# Side chains at a nanobody interface with GntA

The target was GntA, the heme-dependent pre-guanitoxin N-hydroxylase of Actinomycetes: MQPSTSQETHAARFREVISNATFPCLGAKAAIGSREVTYIDLGKIDAEAMDRLAANLSKFVATKSDPRSSFAVLAAAFGQVAVSTELEFEKLLWRILQGLHELDLAPWDCNYSSFPEHGDFKYSFSGRAFYVVGLHPAASRDARKFSCPTLVFNPVWQFQRLRERNQLNQLIEKIRRRDKQLQGTVNPNLRFEGIRSDAVQYSGRAVEEDWRCPFTPRGEE

The starting binder was a 125-residue nanobody: QVQLVESGGGSVQAGGSLRLSCAASGQTYRIYGMGWFRQAPGKEREGVAALIVGLNETYYADSVKGRFTVSLDNAKNTVYLQMNSLKPEDTALYYCAASNSLDILFDNEDDYEYWGQGTQVTVSA

Co-folded model of the target and the binder:
């Protein structure tokens, strides 16, 4: 039968959430408008799902690598997985990112550190860096709420033109303002800006001052 | 298919130590969770300890915390359970279990697809 029936329902829900006028991620909204959203419902988080995620991310890097193109994202959903707390989702997110890293045959993106405690850390797969945004039903911030655990891979390279024109900070400020408007409070993890890497932001949980990222790079690049 | 073979069981006096081993064969590089369960006569099987492969995540039942340690030797595809300060209530058949899923609860036996045959641990007063 049509293998995408459940995936089409979750993809439609994902697009609805992103399309909301107050949703803060302008890049994801632009990706929907340009039809550059790759949405995959992987169901469970087992070895088969991890192989599928790795294959789809590799294909995404291969086909969406032009930094001058419109915004593009890959959203990997796990529609058969339930989470009830932010800490459960955080553990799951880093288990997924670690498992995906163990499958990666490519060297880490040479522009960024693989050590999550370094300020220039960016998660890498297939030799390209991503900003990972976790979405789940137990999120305390409305910008992170979604019906099932979902990892959105935002290509860092798509922001190169904004960086070169000194406009990336303006985009980030807009995203932060929309998140505050949606939630009524400032994202508490912004207190780590300039101190800690972006890894503190991935799960969306307000992390402790002594939080340590559980990600362990494989040792050499 | 993954096969799990436990060893290291036996009899000890209370306060003693034992080290259980579980050798995994087959597609062990695809295993994400490994753990130990135990079943005493007339009781339900219960989770004892587990780890998530590739992460520094370990889990213990409250009744064994501080006494038992789970560890993994990836090179040998072997998980260990070091059991110290053993008590008569630790007497049980100990099972090794493995999961190919990252979405596991350490003490939920339904989350584990592969099981060993068990090794007997007997602790005399």
């Amino acid at each position: 039968m049509q293998p995408s029936t459940s995936q089409e329902t979750h993809a439609a829900r994902f697009r609805e959430v992103i399309s909301n006028a107050t949703f803060p991620c302008l890049g994801a909204k632009a990706a929907i408008g340009s039809r550059e959203v790759t949405y995959i419902d992987l169901g469970k988080i087992d070895a088969e799902a991890m192989d599928r995620l790795a294959a789809n991310l590799s294909k995404f890097v291969a086909t969406k690598s032009d930094p001058r193109s419109s915004f593009a994202v890959l959203a990997a959903a796990f529609g058969q997985v339930a989470v009830s707390t932010e800490l459960e989702f955080e553990k799951l997110l880093w288990r997924i990112l670690q498992g995906l890293h163990e499958l990666d045959l490519a060297p880490w993106d040479c522009n960024y550190s693989s050590f999550p405690e370094h300020g220039d850390f960016k998660y890498s797969f297939s030799g390209r860096a991503f900003y990972v945004v976790g979405l789940h039903p137990a999120a305390s911030r409305d910008a992170r709420k979604f019906s099932c655990p979902t990892l959105v891979f935002n290509p860092v390279w798509q922001f190169q033109r904004l960086r070169e024109r000194n406009q990336l900070n303006q985009l980030i400020e807009k995203i932060r303002r929309r998140d505050k408007q949606l939630q009524g409070t400032v994202n508490p993890n912004l207190r780590f800006e300039g101190i800690r890497s972006d890894a503190v932001q991935y799960s969306g949980r307000a992390v402790e001052e002594d939080w340590r990222c559980p990600f362990t790079p494989r040792g050499e690049e | 298919q993954v096969q799990l073979v436990e060893s290291g069981g036996g009899s000890v006096q209370a306060g003693g130590s034992l080290r259980l081993s579980c050798a995994a064969s087959g597609q062990t590089y695809r295993i994400y969770g490994m753990g130990w369960f135990r079943q005493a006569p007339g009781k339900e099987r219960e989770g004892v300890a587990a780890l998530i492969v590739g992460l520094n995540e370990t889990y213990y039942a409250d009744s064994v915390k501080g006494r038992f340690t789970v560890s993994l030797d990836n090179a040998k595809n072997t998980v260990y359970l070091q059991m110290n300060s053993l008590k008569p209530e630790d007497t049980a058949l100990y099972y090794c279990a493995a999961s190919n899923s990252l979405d596991i609860l350490f003490d939920n036996e339904d989350d584990y697809e592969y099981w060993g045959q068990g090794t007997q641990v007997t602790v005399s007063a």

The site joined the target's loop residues I45 and D46 to helical residues including A47, M50, D51, R95 and Q98. All three of the binder's recognition loops, CDR1 to CDR3, touched it. Numbering is sequential along each chain and follows no antibody scheme.

Every structure and outcome here came from a prediction model, and real binding may differ. Each mutant was built on, and compared with, the baseline, meaning the top-ranked design at that point. Replacements always refer to the binder.

## 1. L55R, S101Y and I104T

L55 in CDR2 rested against the target's R95 and Q98. In CDR3, S101 hydrogen-bonded to the backbone of target I45 and touched D46, while I104 grazed R95. The set was predicted to be very harmful, and the model could not place the mutant reliably. Positive charge near R95 or bulk at 101 may have been responsible.

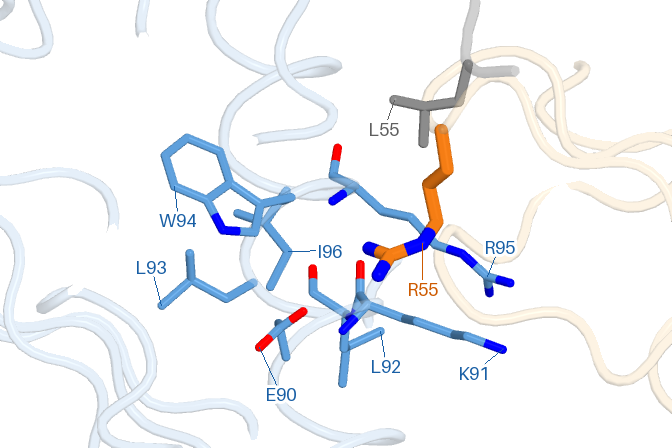
L55R overlaid on the baseline pose near target W94 and R95, with the old side chain gray, the new one orange and target residues blue. Each close-up shows one of several predicted models, with close polar atoms joined by dashes; only those that persist from model to model count as bonds in the text.

## 2. Y32F, I52T and L102Y

Y32 in CDR1 touched target A47 and M50, and I52 in CDR2 touched R95. L102 in CDR3 nestled among I45, M50 and R95, while its backbone hydrogen-bonded to I45 and R95. This mutant ranked far worse and had no dependable binding geometry. Tyrosine may have crowded the space at 102, but the replacements could not be separated.

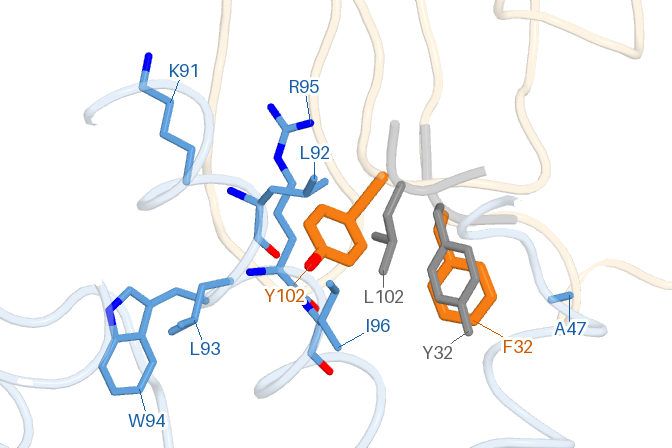
L102Y and Y32F overlaid on the baseline pose near target A47 and R95.

## 3. Y59R

Y59 in CDR2 hydrogen-bonded to target R95. The replacement was computed to be unfavorable. The bond disappeared and the arginine sat near target K91, where like charges probably repelled. A new contact between binder L102 and target I96 did not compensate.

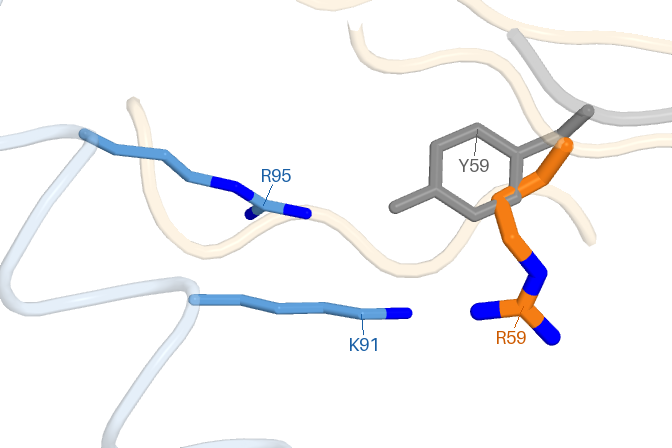
Y59R beside target K91 and R95.

## 4. L102Q

Glutamine alone replaced the leucine lying among target I45, M50 and R95. The mutant was much less likely to bind, by the model, which found no convincing placement. Glutamine is close to leucine in size, so its polar amide probably suited this greasy recess poorly.

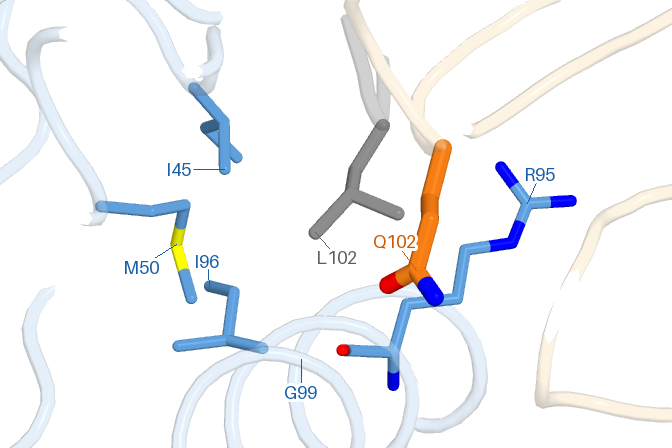
L102Q overlaid on the baseline pose among target I45, M50, R95 and I96.

## 5. G33A, L55T and E113Q

L55 lay against target R95 and Q98, whereas G33 in CDR1 and E113 in CDR3 had no lasting target contact. The combination was predicted to be beneficial and became the baseline. T55 touched the same partners, and A33 and Q113 gained none, so contacts did not explain the improvement.

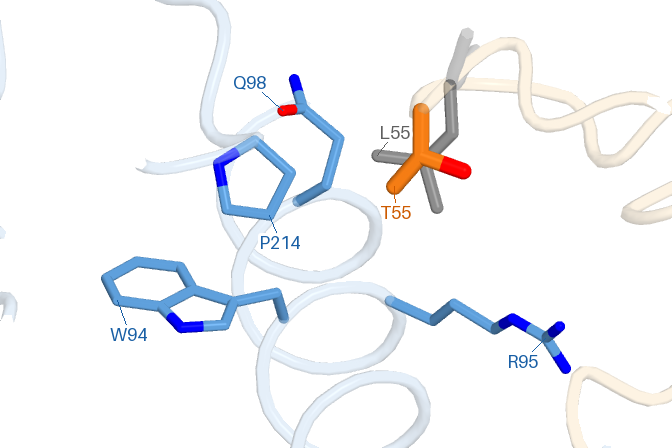
L55T near target W94, R95, Q98 and P214.

## 6. F106W

F106 in CDR3 made no consistent contact with the target. With tryptophan there, the design ranked better and was carried forward. W106 also stayed off the interface. The larger ring may have supported the loop's shape, though the contacts offered no evidence for this.

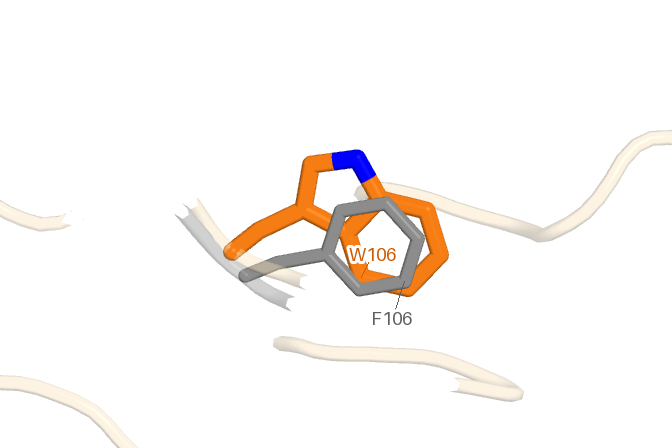
F106W, with no target residue near enough to draw.

## 7. L102G

Binder L102 now touched target I96 as well as I45, M50 and R95. Removing its side chain was predicted to be strongly deleterious, and no reliable complex emerged. Glycine can still form backbone hydrogen bonds, so the likely causes were an emptied recess and a floppier loop.

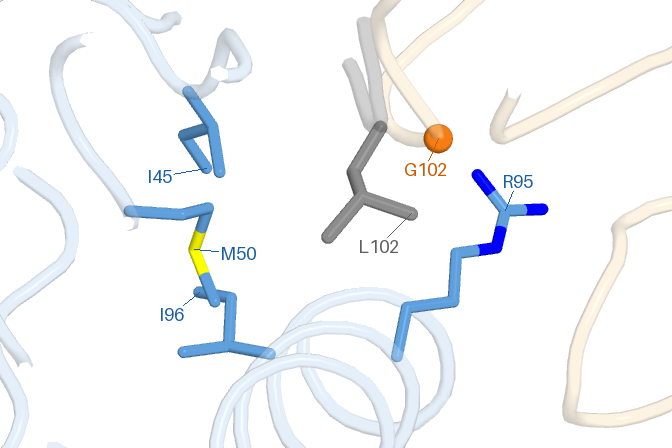
L102G overlaid on the baseline pose among target I45, M50, R95 and I96.

## 8. R30T

R30 in CDR1 formed a salt bridge with target D51, leaned on A47 and hydrogen-bonded to its backbone. Threonine was computed to be highly unfavorable. It kept the A47 contact but lost both polar interactions, suggesting that this position needed arginine's reach and charge.

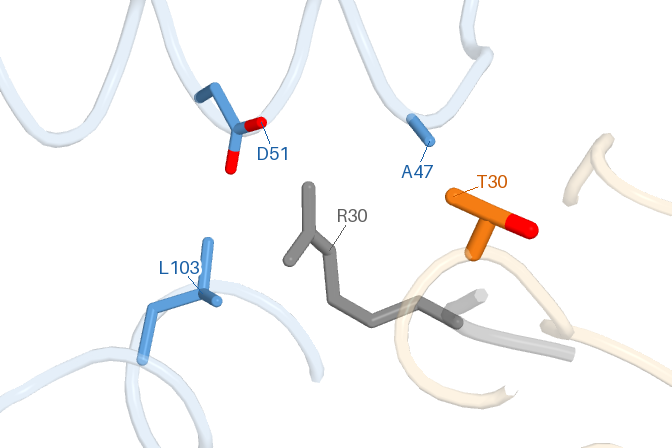
R30T near target A47 and D51.

## 9. N100D

N100 in CDR3 shared a backbone-to-backbone hydrogen bond with target A47. The replacement was predicted to be neutral, and the baseline kept asparagine. D100 made the same bond, which plausibly depended little on the side chain.

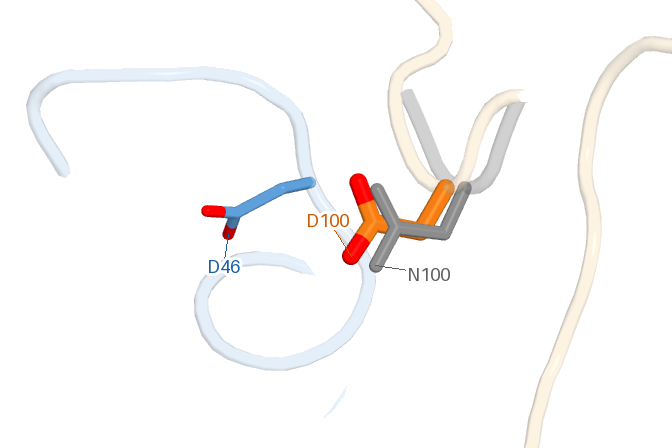
N100D beside target D46.

## 10. R30W, Y32F and I104P

R30 engaged target A47 and D51, Y32 touched A47 and M50, and I104 only brushed R95. Together, the replacements made the binder far less likely to bind, by the model, and left its position uncertain. Tryptophan could not supply the salt bridge, a probable cost, although proline may also have distorted CDR3.

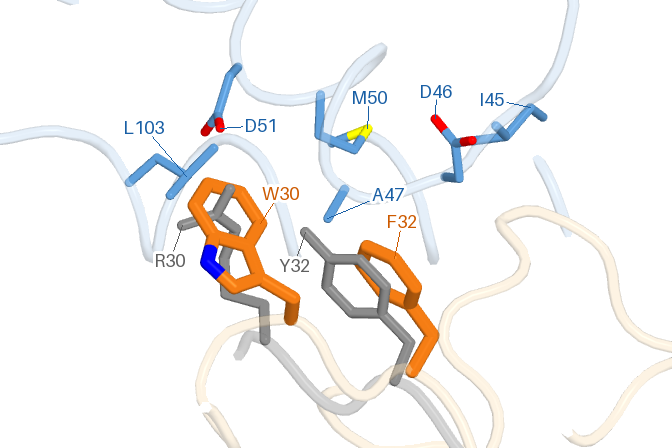
R30W and Y32F overlaid on the baseline pose near target A47, M50 and D51.

## 11. N56K, L105R and E109P

Neither N56 in CDR2 nor L105 and E109 in CDR3 had a steady partner on the target. The set was predicted to be helpful and became the baseline. K56 formed a salt bridge with target E221, at the chain's end, while R105 and P109 gained no lasting contact. The bridge was a plausible reason, but it was not tested alone.

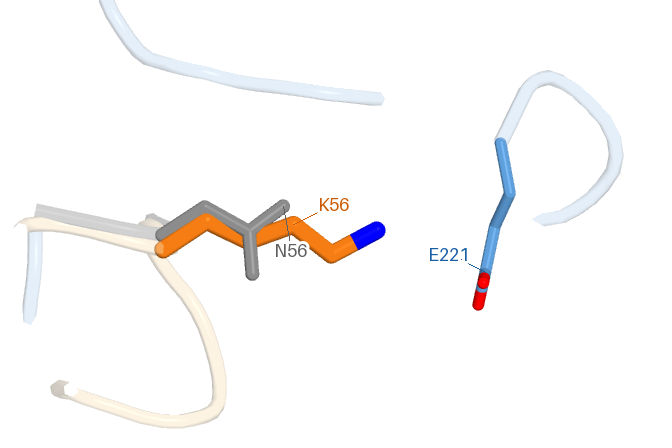
N56K with target E221.

## 12. R30Y, I52W and G54L

R30 touched target A47 and paired with D51, I52 lay against R95, and G54 in CDR2 skimmed Q98. The mutant ranked much worse. Y30 kept only the A47 contact, W52 still met R95, and L54 reached target E102. Binder T55 also gained a contact with Q98, and Y59 a hydrogen bond to K91. Losing the D51 salt bridge may have outweighed these additions.

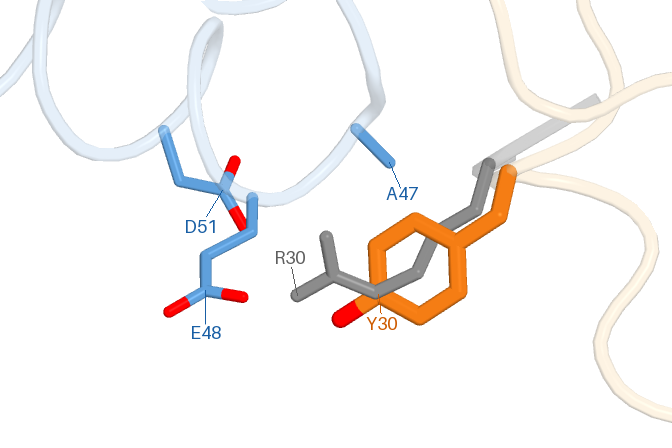
R30Y near target A47, E48 and D51.

## 13. R30Y, I52R and L102F

These replacements altered the partner of target D51, a neighbor of R95, and the leucine in the recess. They were computed to be very unfavorable, with no trustworthy arrangement of the chains. Lost charge pairing at 30, repulsion at 52 and crowding at 102 were all possible causes.

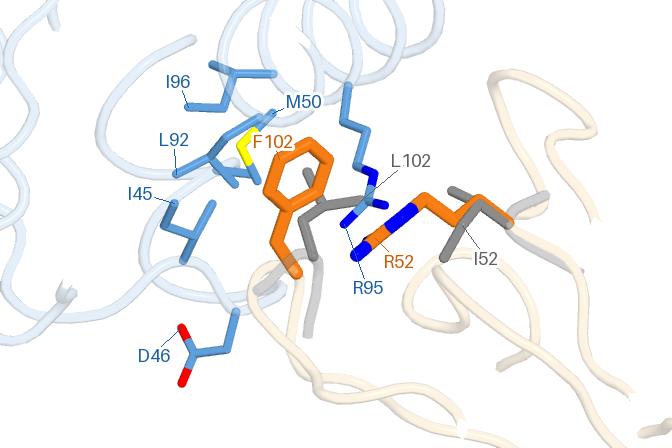
L102F and I52R overlaid on the baseline pose near target I45, M50 and R95.

## 14. R30H, Y32V and I52D

R30 and Y32 covered target A47, M50 and D51, and I52 met R95. The trio was predicted to be severely harmful, and the model settled on no clear complex. Shorter CDR1 side chains may have fallen short of their partners, and any attraction between D52 and R95 was evidently not enough.

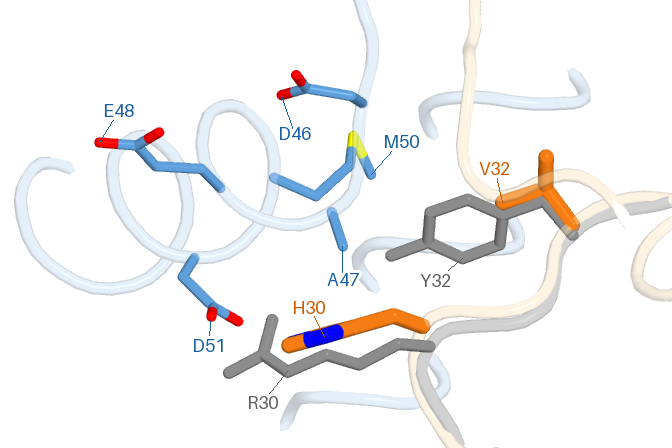
R30H and Y32V overlaid on the baseline pose near target A47, M50 and D51.

## 15. L102V

Valine replaced the leucine touching target I45, M50, R95 and I96. This mutant ranked worse, though less drastically than those with glutamine or glycine. V102 preserved the backbone hydrogen bonds and most contacts but missed I96. It probably had suitable chemistry and too little length.

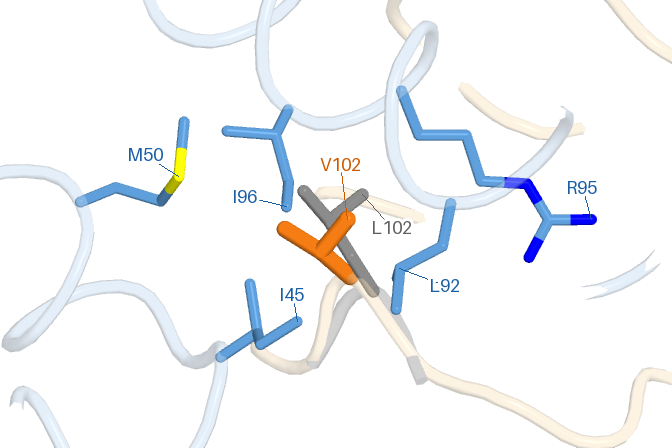
L102V among target I45, M50, R95 and I96.

## 16. E57Y

E57 in CDR2 formed a salt bridge with target R95 and touched K91. Tyrosine was predicted to be highly deleterious, leaving the binder without a credible placement. A bulky neutral ring presumably could not stand in for a carboxylate beside these basic residues.

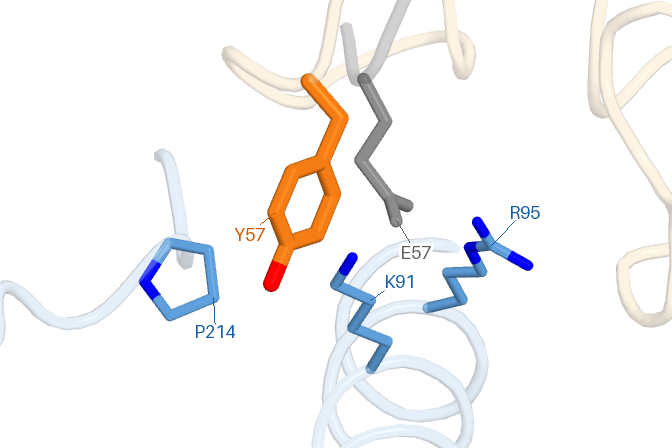
E57Y overlaid on the baseline pose near target K91, R95 and P214.

## 17. T55L, K56N and W106F

T55 touched target R95, K56 paired with E221, and W106 had no steady partner. Restoring their starting residues made the design less likely to bind, by the model. L55 touched R95, Q98 and P214, but N56 lost E221 and F106 made no contact. The lost bridge and tryptophan may both have mattered, and broader contact at 55 did not offset the decline.

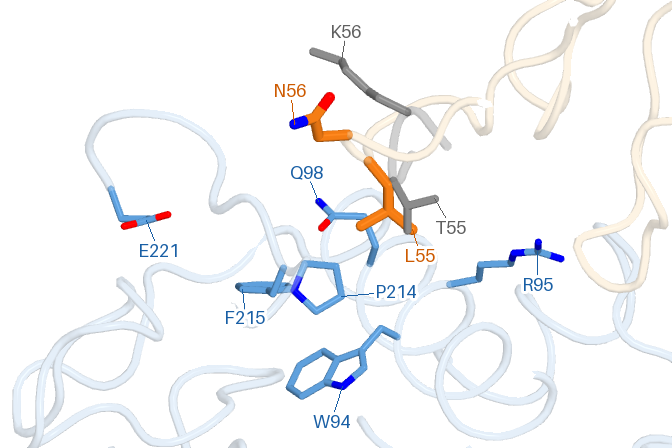
T55L and K56N near target R95, Q98, P214 and E221.

## The final design and what GntA favors

Mutant 11 was the best overall, carrying G33A, L55T, N56K, L105R, F106W, E109P and E113Q: QVQLVESGGGSVQAGGSLRLSCAASGQTYRIYAMGWFRQAPGKEREGVAALIVGTKETYYADSVKGRFTVSLDNAKNTVYLQMNSLKPEDTALYYCAASNSLDIRWDNPDDYQYWGQGTQVTVSA

It ranked far better than the start, and its interface was predicted with confidence.

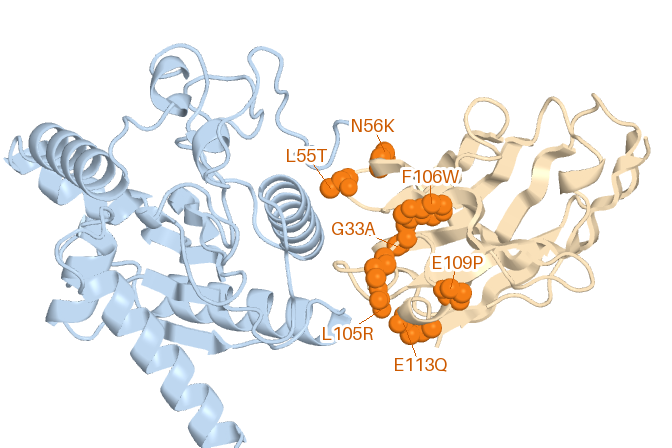
The final complex, with the target pale blue, the binder pale orange and side chains differing from the start as orange spheres.

The predictions favored three anchors on the binder, each supported by single replacements. Position 102 called for a leucine-sized hydrophobic side chain among target I45, M50, R95 and I96. Position 30 called for a long, positive one facing D51, and position 57 for a negative one facing R95.

Around these, the preferred design kept binder Y59 hydrogen-bonded to target R95, Y32 against A47 and M50, and I52 against R95, although 32 and 52 were never changed alone. Binder residues 100 to 102 held the target's backbone at I45 and A47, with aspartate tolerated at 100. Tryptophan at 106 was predicted to help without touching the target, while T55 and the K56 bridge to E221 were supported only in combinations.

The model argued against a smaller or polar side chain at 102, uncharged residues at 30 or 57, and positive charge at 59 beside target K91. Extra contacts elsewhere did not make up for a lost anchor.